The target is the sensor domain of a LacI/GalR-like transcriptional regulator from an unclassified Flavobacteriales bacterium.

Target sequence: MFKTGEIYITPDDRDLVQIVKNAKSKHLKIGNEIGIISYNDSTLKEVVDNGITTISTDFIKMGQTLANMILNRSKRLVENSCSLIIRNSL

The starting design was a 73-residue minibinder: SREAAMALIVGAAASDDATVELLRQAVRRTSGETRRTAREVLAVVEKIRRNGRVSRRELRRAVEMLHDLLYNN

Co-folded model of the target and the binder:
């Protein structure tokens, strides 16, 4: 069951497909009424719906970096390696 | 940037239990605005891990707080 104003984070393609199908059947506007972020980019995610926002890269390193930045108040930028690709679903 | 802050928060939710524990340690070892930021970030990470979703408003708030902590004085 969807709640408007929520962002759904999908761990794999099966969950992504299910969420997109269910949102379309309920006439929800993806990118507006609900958001979708998918872990791990692929060329299919460029074209599903009007494009799915993805996060790819070493998630353990991202969590360690986050914790270190908070503890040390470090201004460490995420590498420019396309870890977040913003598309229409967000 | 805010995109970088969002990527860190959402990416951390896909990490492992030991890494999430580092965030819990950050809450315990900090105070003031840093602790408030750590708590807000941890709450979002745990909601994503538990529920696979988080409200847009809560994610935005955590992103703004983290961005302010790291990029604004």
């Amino acid at each position: 069951m969807f709640k408007t104003g929520e962002i759904y984070i999908t761990p794999d393609d099966r969950d992504l497909v299910q969420i997109v199908k269910n949102a379309k059947s309920k006439h929800l506007k993806i990118g507006n009424e609900i958001g979708i972020i998918s872990y791990n980019d692929s060329t299919l995610k460029e074209v599903v719906d009007n494009g799915i926002t993805t996060i790819s890269t070493d998630f353990i390193k991202m969590g360690q970096t986050l914790a270190n930045m908070i503890l040390n108040r470090s201004k460490r930028l995420v590498e420019n390696s396309c870890s977040l690709i913003i598309r229409n679903s967000l | 940037s805010r995109e970088a802050a969002m990527a860190l928060i959402v990416g951390a939710a896909a990490s492992d239990d030991a890494t999430v524990e580092l965030l819990r340690q950050a809450v315990r070892r900090t105070s003031g605005e840093t602790r408030r930021t750590a708590r807000e970030v941890l709450a979002v990470v745990e909601k994503i891990r538990r529920n696979g979703r988080v409200s847009r408003r809560e994610l935005r708030r955590a992103v703004e707080m983290l961005h302010d902590l790291l990029y604004n004085n």

The site combined a largely nonpolar helix, target F59 to L71, with neighboring strands carrying I7, I9, Y39 and L84. The binder laid its helices across this surface and paired a short strand with the target's backbone. All structures, and all verdicts on whether binding rose, fell or held, came from computation rather than experiment. Each variant was made from, and compared with, the best design so far, called the baseline.

The first mutation was L59->M, in the binder's fourth helix, where leucine had grazed target I7. It was predicted to diminish binding. Methionine packed against I7, but binder V10 lost its packing and backbone hydrogen bond with target Y39, which may have outweighed the gain.

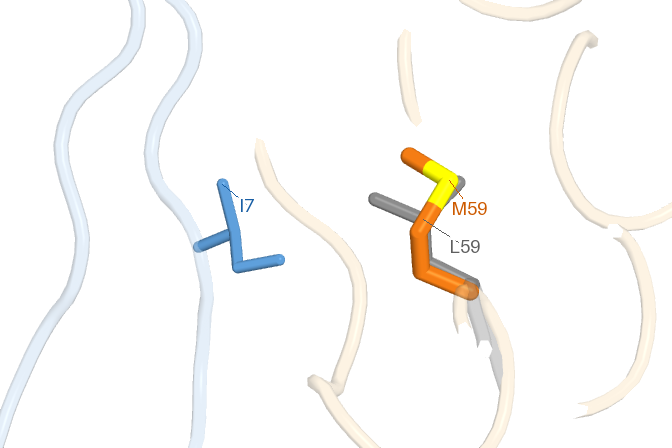
L59->M beside target I7, with the old side chain in gray, the new one in orange and target residues in blue. Dashes in these pictures mark polar contacts in a single prediction; some don't hold up in repeat predictions, and the text doesn't count them.

G11->W replaced a first-helix glycine that lay just within reach of target I55, F59 and M62. The variant ranked worse. Tryptophan spread over those residues and the stretch from S81 to S83, while binder A7, L8 and S15 each lost a contact. The large ring probably disturbed the seating of its own helix.

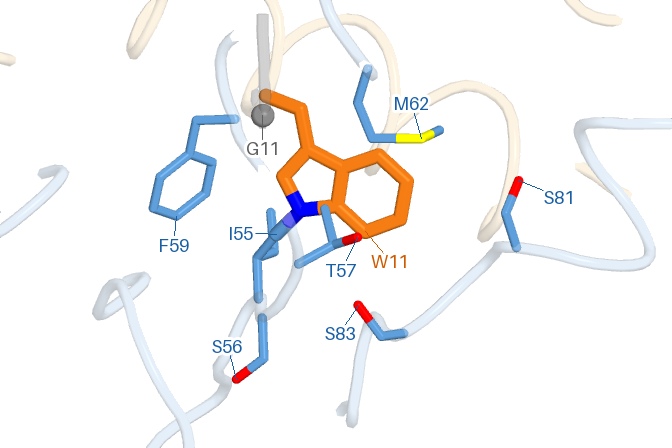
G11->W with target I55, S56, T57, F59, M62, S81 and S83.

In the same helix, I9->V shortened a side chain that only brushed target L66. Predicted binding was essentially unchanged. Valine kept that faint contact, suggesting that the extra methyl group mattered little.

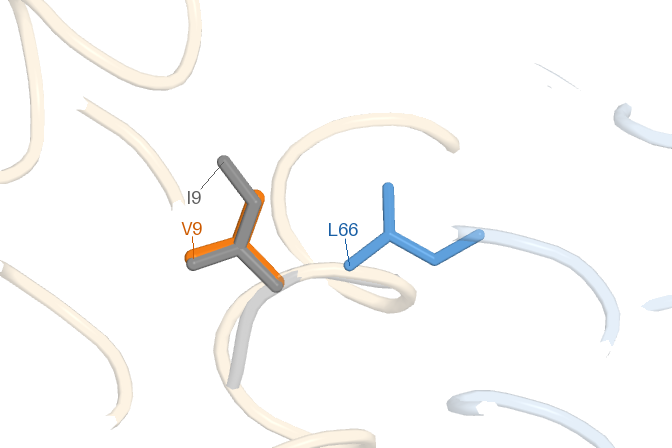
I9->V near target L66.

R29->K and A38->L came together; the arginine had skimmed target L71 and the alanine had rested on target I70. The pair ranked level with the baseline. Lysine found no stable partner, and leucine stayed on I70, so the added bulk brought no evident benefit.

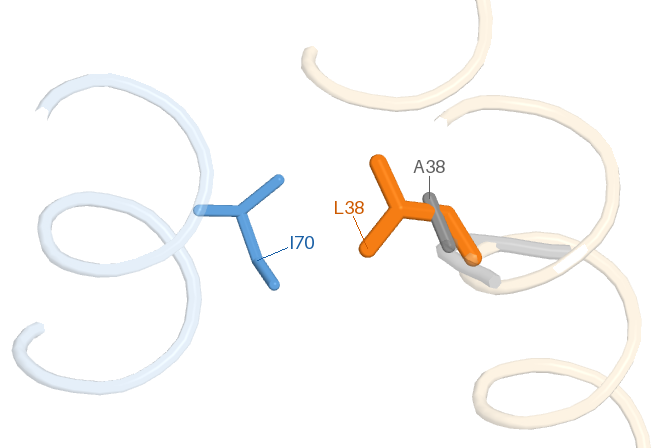
A38->L next to target I70.

The next variant combined I48->V, at a residue lying against target I9, with R56->Y, where arginine had packed on target I7 and formed a backbone hydrogen bond with G5. The ranking hardly moved. Valine retained I9, while tyrosine kept the old interactions, reached target E6, I34 and L90, and hydrogen-bonded to the G35 backbone. A wider footprint did not by itself improve the prediction.

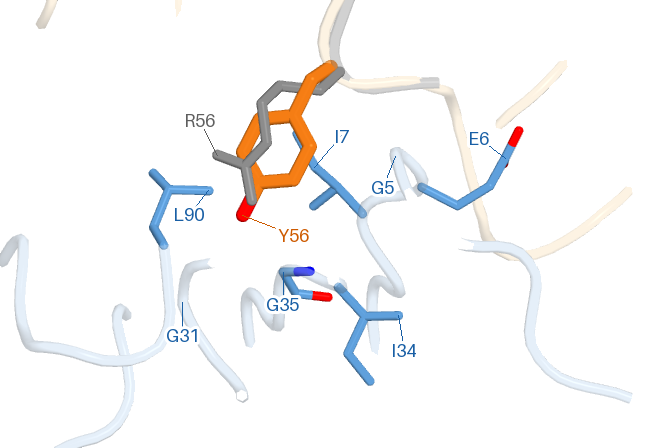
R56->Y among target G5, E6, I7, G31, I34, G35 and L90.

M6->L altered a first-helix residue that had leaned on L90, the target's last residue. This was predicted to boost binding, and the variant became the baseline. Leucine packed on target L84 instead. A compact, branched side chain may settle more firmly on that strand than a flexible methionine does on a chain end.

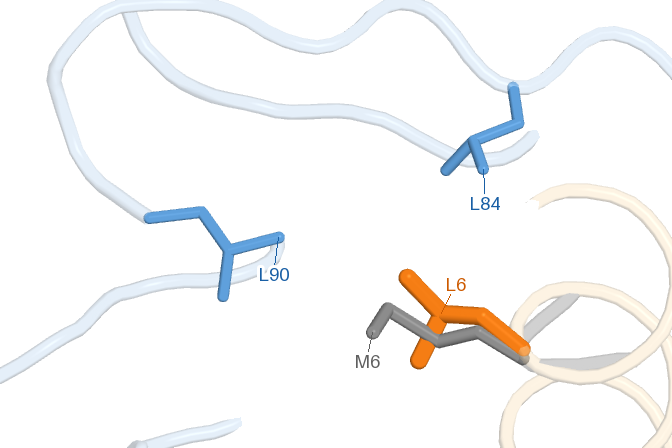
M6->L with target L84 and L90.

V54->R fell in the binder's short strand, where valine had exchanged backbone hydrogen bonding with target I7. The variant was predicted to bind far worse, and no reliable pose emerged. Valine favors strands, and a long, charged replacement plausibly upset the pairing or the nonpolar packing around it.

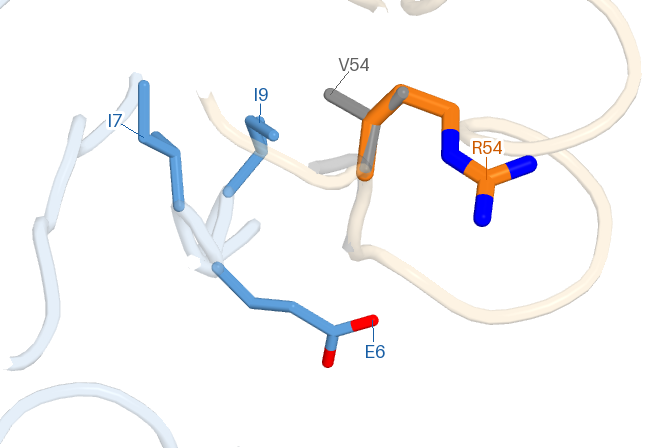
V54->R with target E6, I7 and I9.

Near the binder's C-terminus, Y71->I removed a ring that had lain against target K75. It ranked worse. Isoleucine scarcely reached the lysine, perhaps because it lacked the length and flat face that had let tyrosine cover the aliphatic stem.

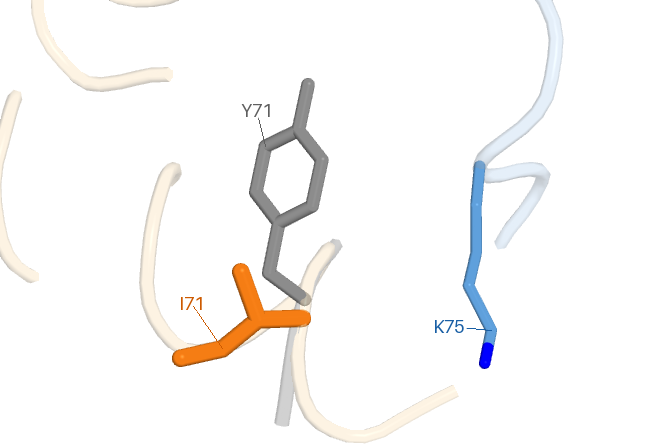
Y71->I beside target K75.

I9->G and L66->E changed two binder residues facing the target's own L66, the isoleucine marginally and the leucine in direct contact. Predicted binding fell sharply, and the complex could not be modelled with confidence. Glycine might have loosened the first helix, or glutamate might have buried a charge against nonpolar surface; the two effects could not be separated.

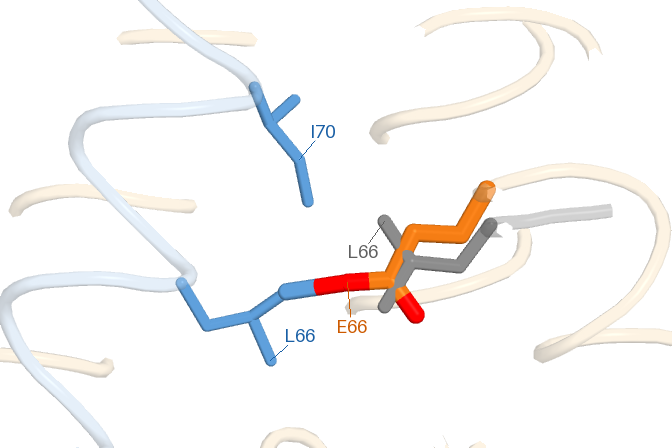
L66->E with target L66 and I70.

I9->W was paired with N73->D, at the binder's end; the original residues had only slight contact with target L66 and K75, respectively. This variant was predicted to bind worse. Tryptophan packed on target M62, T65 and L66, and aspartate formed a salt bridge with K75, but the pose shifted and binder L8 left M62 and T65. The ring seemed to compete for the leucine's place, although neither mutation was tested alone.

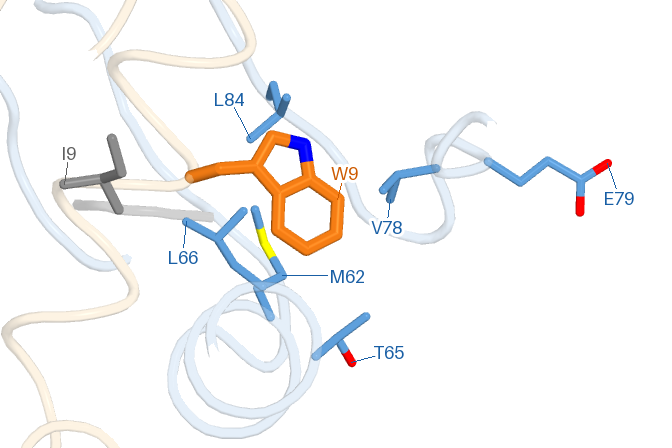
I9->W with target M62, T65, L66, V78, E79 and L84.

A12->G removed a first-helix methyl group lying loosely among target F59, M62, G63 and L66. The variant ranked far worse and had no dependable pose. Such light contacts hardly explained the drop; alanine may have stabilized the helix or filled a small, critical space.

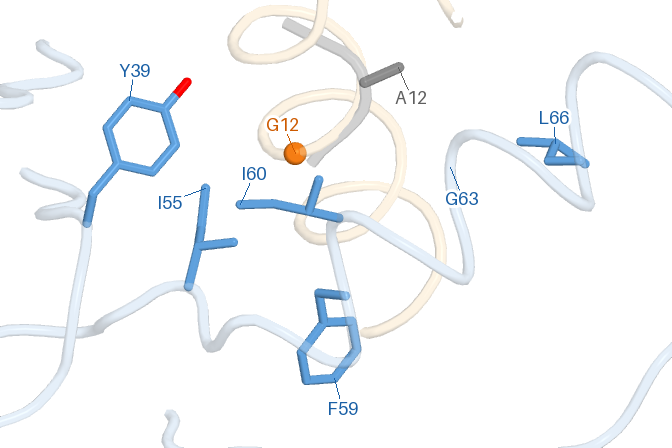
A12->G with target Y39, I55, F59, I60, G63 and L66.

In the second helix, L23->P replaced a leucine packed on target L66 and A67. It was predicted to bind better and was adopted as the baseline. Proline kept both contacts, while binder A12 gained target L66, T19 gained I60 and A26 gained A67, at the expense of a few contacts elsewhere. Proline usually disrupts helices, but here its compact ring may have let the neighbors settle closer.

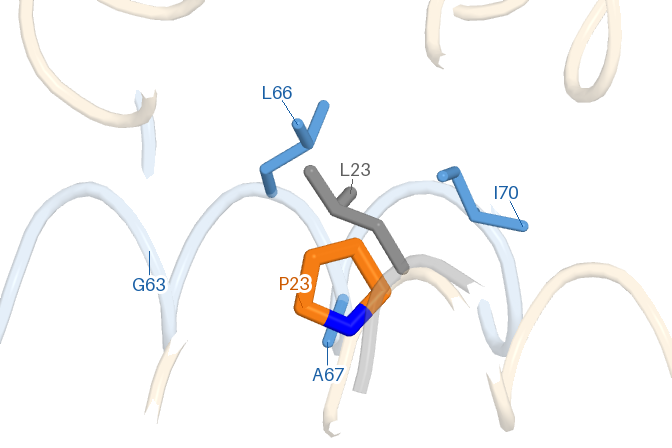
L23->P with target G63, L66, A67 and I70.

A13->N and V27->I modified residues on the fringes of target Y39 and I70, respectively. Together they were predicted to diminish binding. Asparagine hydrogen-bonded to Y39 and isoleucine remained peripheral, but binder V10 no longer packed on Y39, and A12 and D16 also lost contacts. The new bond may not have repaid the lost packing.

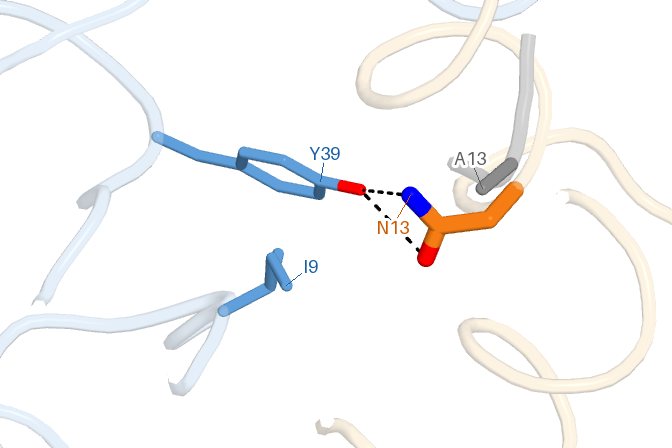
A13->N near target I9 and Y39.

E3->R and A14->G sat at opposite ends of the first helix, where glutamate had touched target L84 and I86, and alanine had packed on Y39 and F59. The pair ranked better and was carried forward. Arginine kept I86 and hydrogen-bonded to the L84 backbone, while glycine's backbone bonded to Y39. These bonds may have anchored both ends of the helix, though neither mutation could be credited separately.

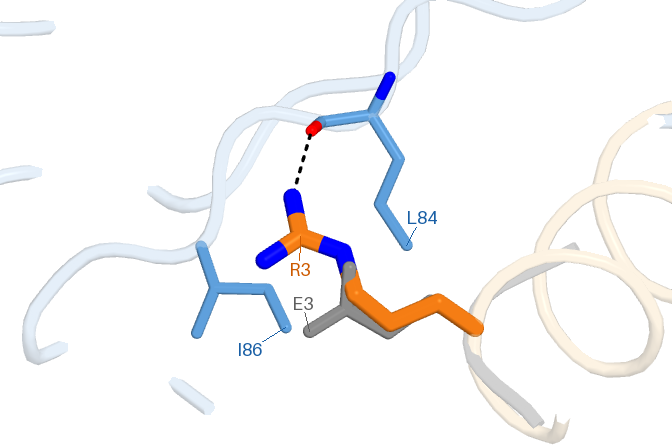
E3->R with target L84 and I86.

I48->V then returned on its own, again at the third-helix contact with target I9. The prediction stayed about the same. Valine still reached I9, so either branched side chain appeared sufficient.

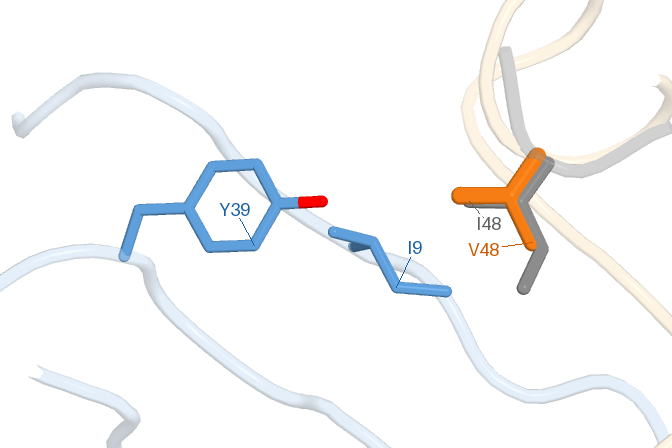
I48->V with target I9 and Y39.

L8->S replaced a first-helix leucine nestled among target M62, T65, L66, M69 and V78. The result ranked worse. Serine retained only M69, and its small, polar side chain probably left this hydrophobic patch poorly covered.

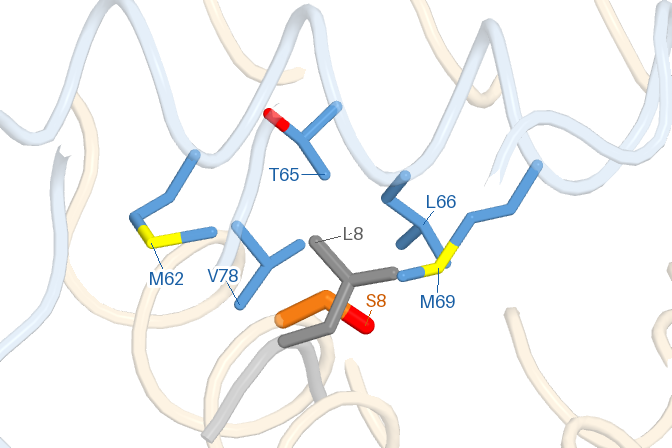
L8->S with target M62, T65, L66, M69 and V78.

In the binder's strand, R53->K changed an arginine that packed on target E6 and Y8, formed a salt bridge with E6 and sat near the like-charged K3. Predicted binding held steady. Lysine kept only Y8, while binder S55 gained a backbone hydrogen bond with E6. The salt bridge appeared dispensable, or at least replaceable.

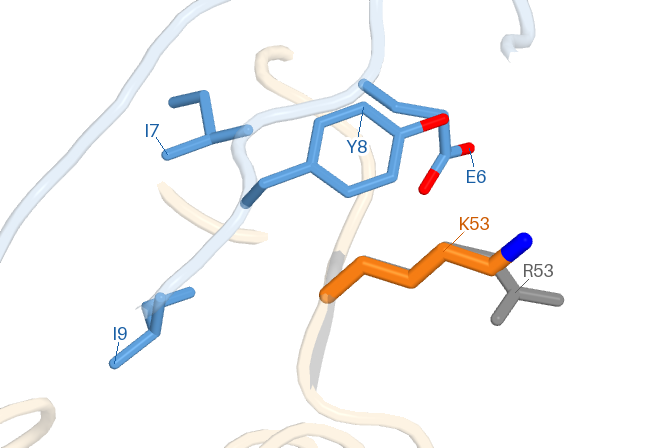
R53->K with target E6, I7, Y8 and I9.

A5->L and T37->V altered first- and third-helix positions with no consistent target contact. The variant ranked alongside the baseline, which was retained. Leucine reached target M69 and valine still made no lasting contact, suggesting little to gain from this extra nonpolar surface.

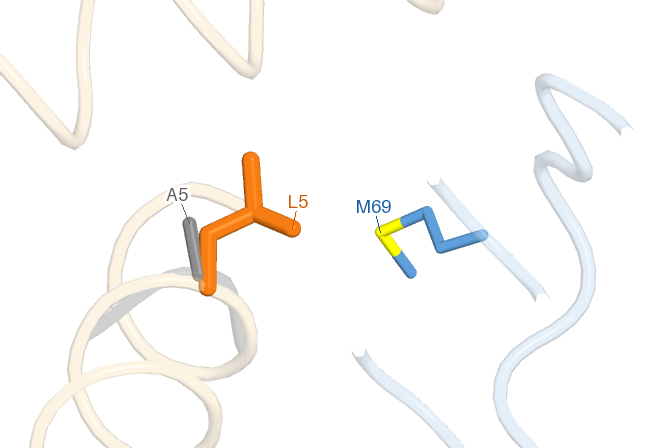
A5->L beside target M69.

The best design overall carried E3->R, M6->L, A14->G and L23->P. It ranked far better than the start, and its interface was predicted with confidence.

Final sequence: SRRAALALIVGAAGSDDATVELPRQAVRRTSGETRRTAREVLAVVEKIRRNGRVSRRELRRAVEMLHDLLYNN

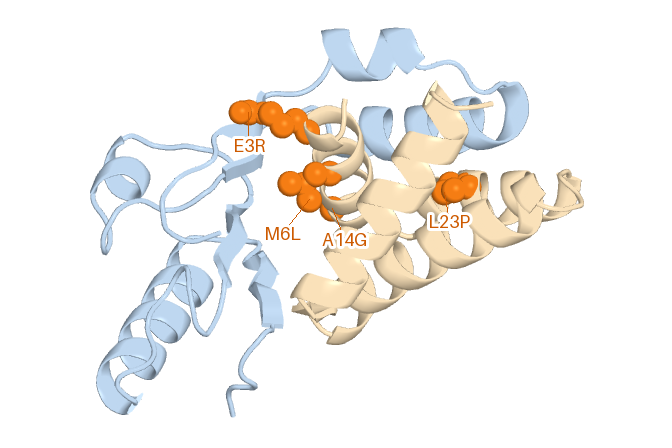
The final complex, with the target in pale blue, the binder in pale orange and side chains that differ from the start as orange spheres.

Taken together, the predictions favored a close, mostly nonpolar fit to the target helix: leucine at binder position 8 among target M62, L66 and M69, alanine at 12, and proline at 23 against target L66 and A67. Binder L66 lay on the same surface and was best left hydrophobic, though it was never mutated alone. The first helix did best with leucine at 6 on target L84, V10 on target Y39, and the R3 and G14 pair supplying hydrogen bonds. At the edges, the predictions favored valine at 54 in the strand paired with target I7, leucine at 59, and tyrosine at 71 against target K75.

Binder positions 9 and 48 accepted isoleucine or valine, and 53 accepted arginine or lysine. The predictions argued against tryptophan in the middle of the first helix, glycine at 12, serine at 8 and arginine at 54, and they repeatedly disfavored new contacts that came at the cost of the packing around binder L8 and V10.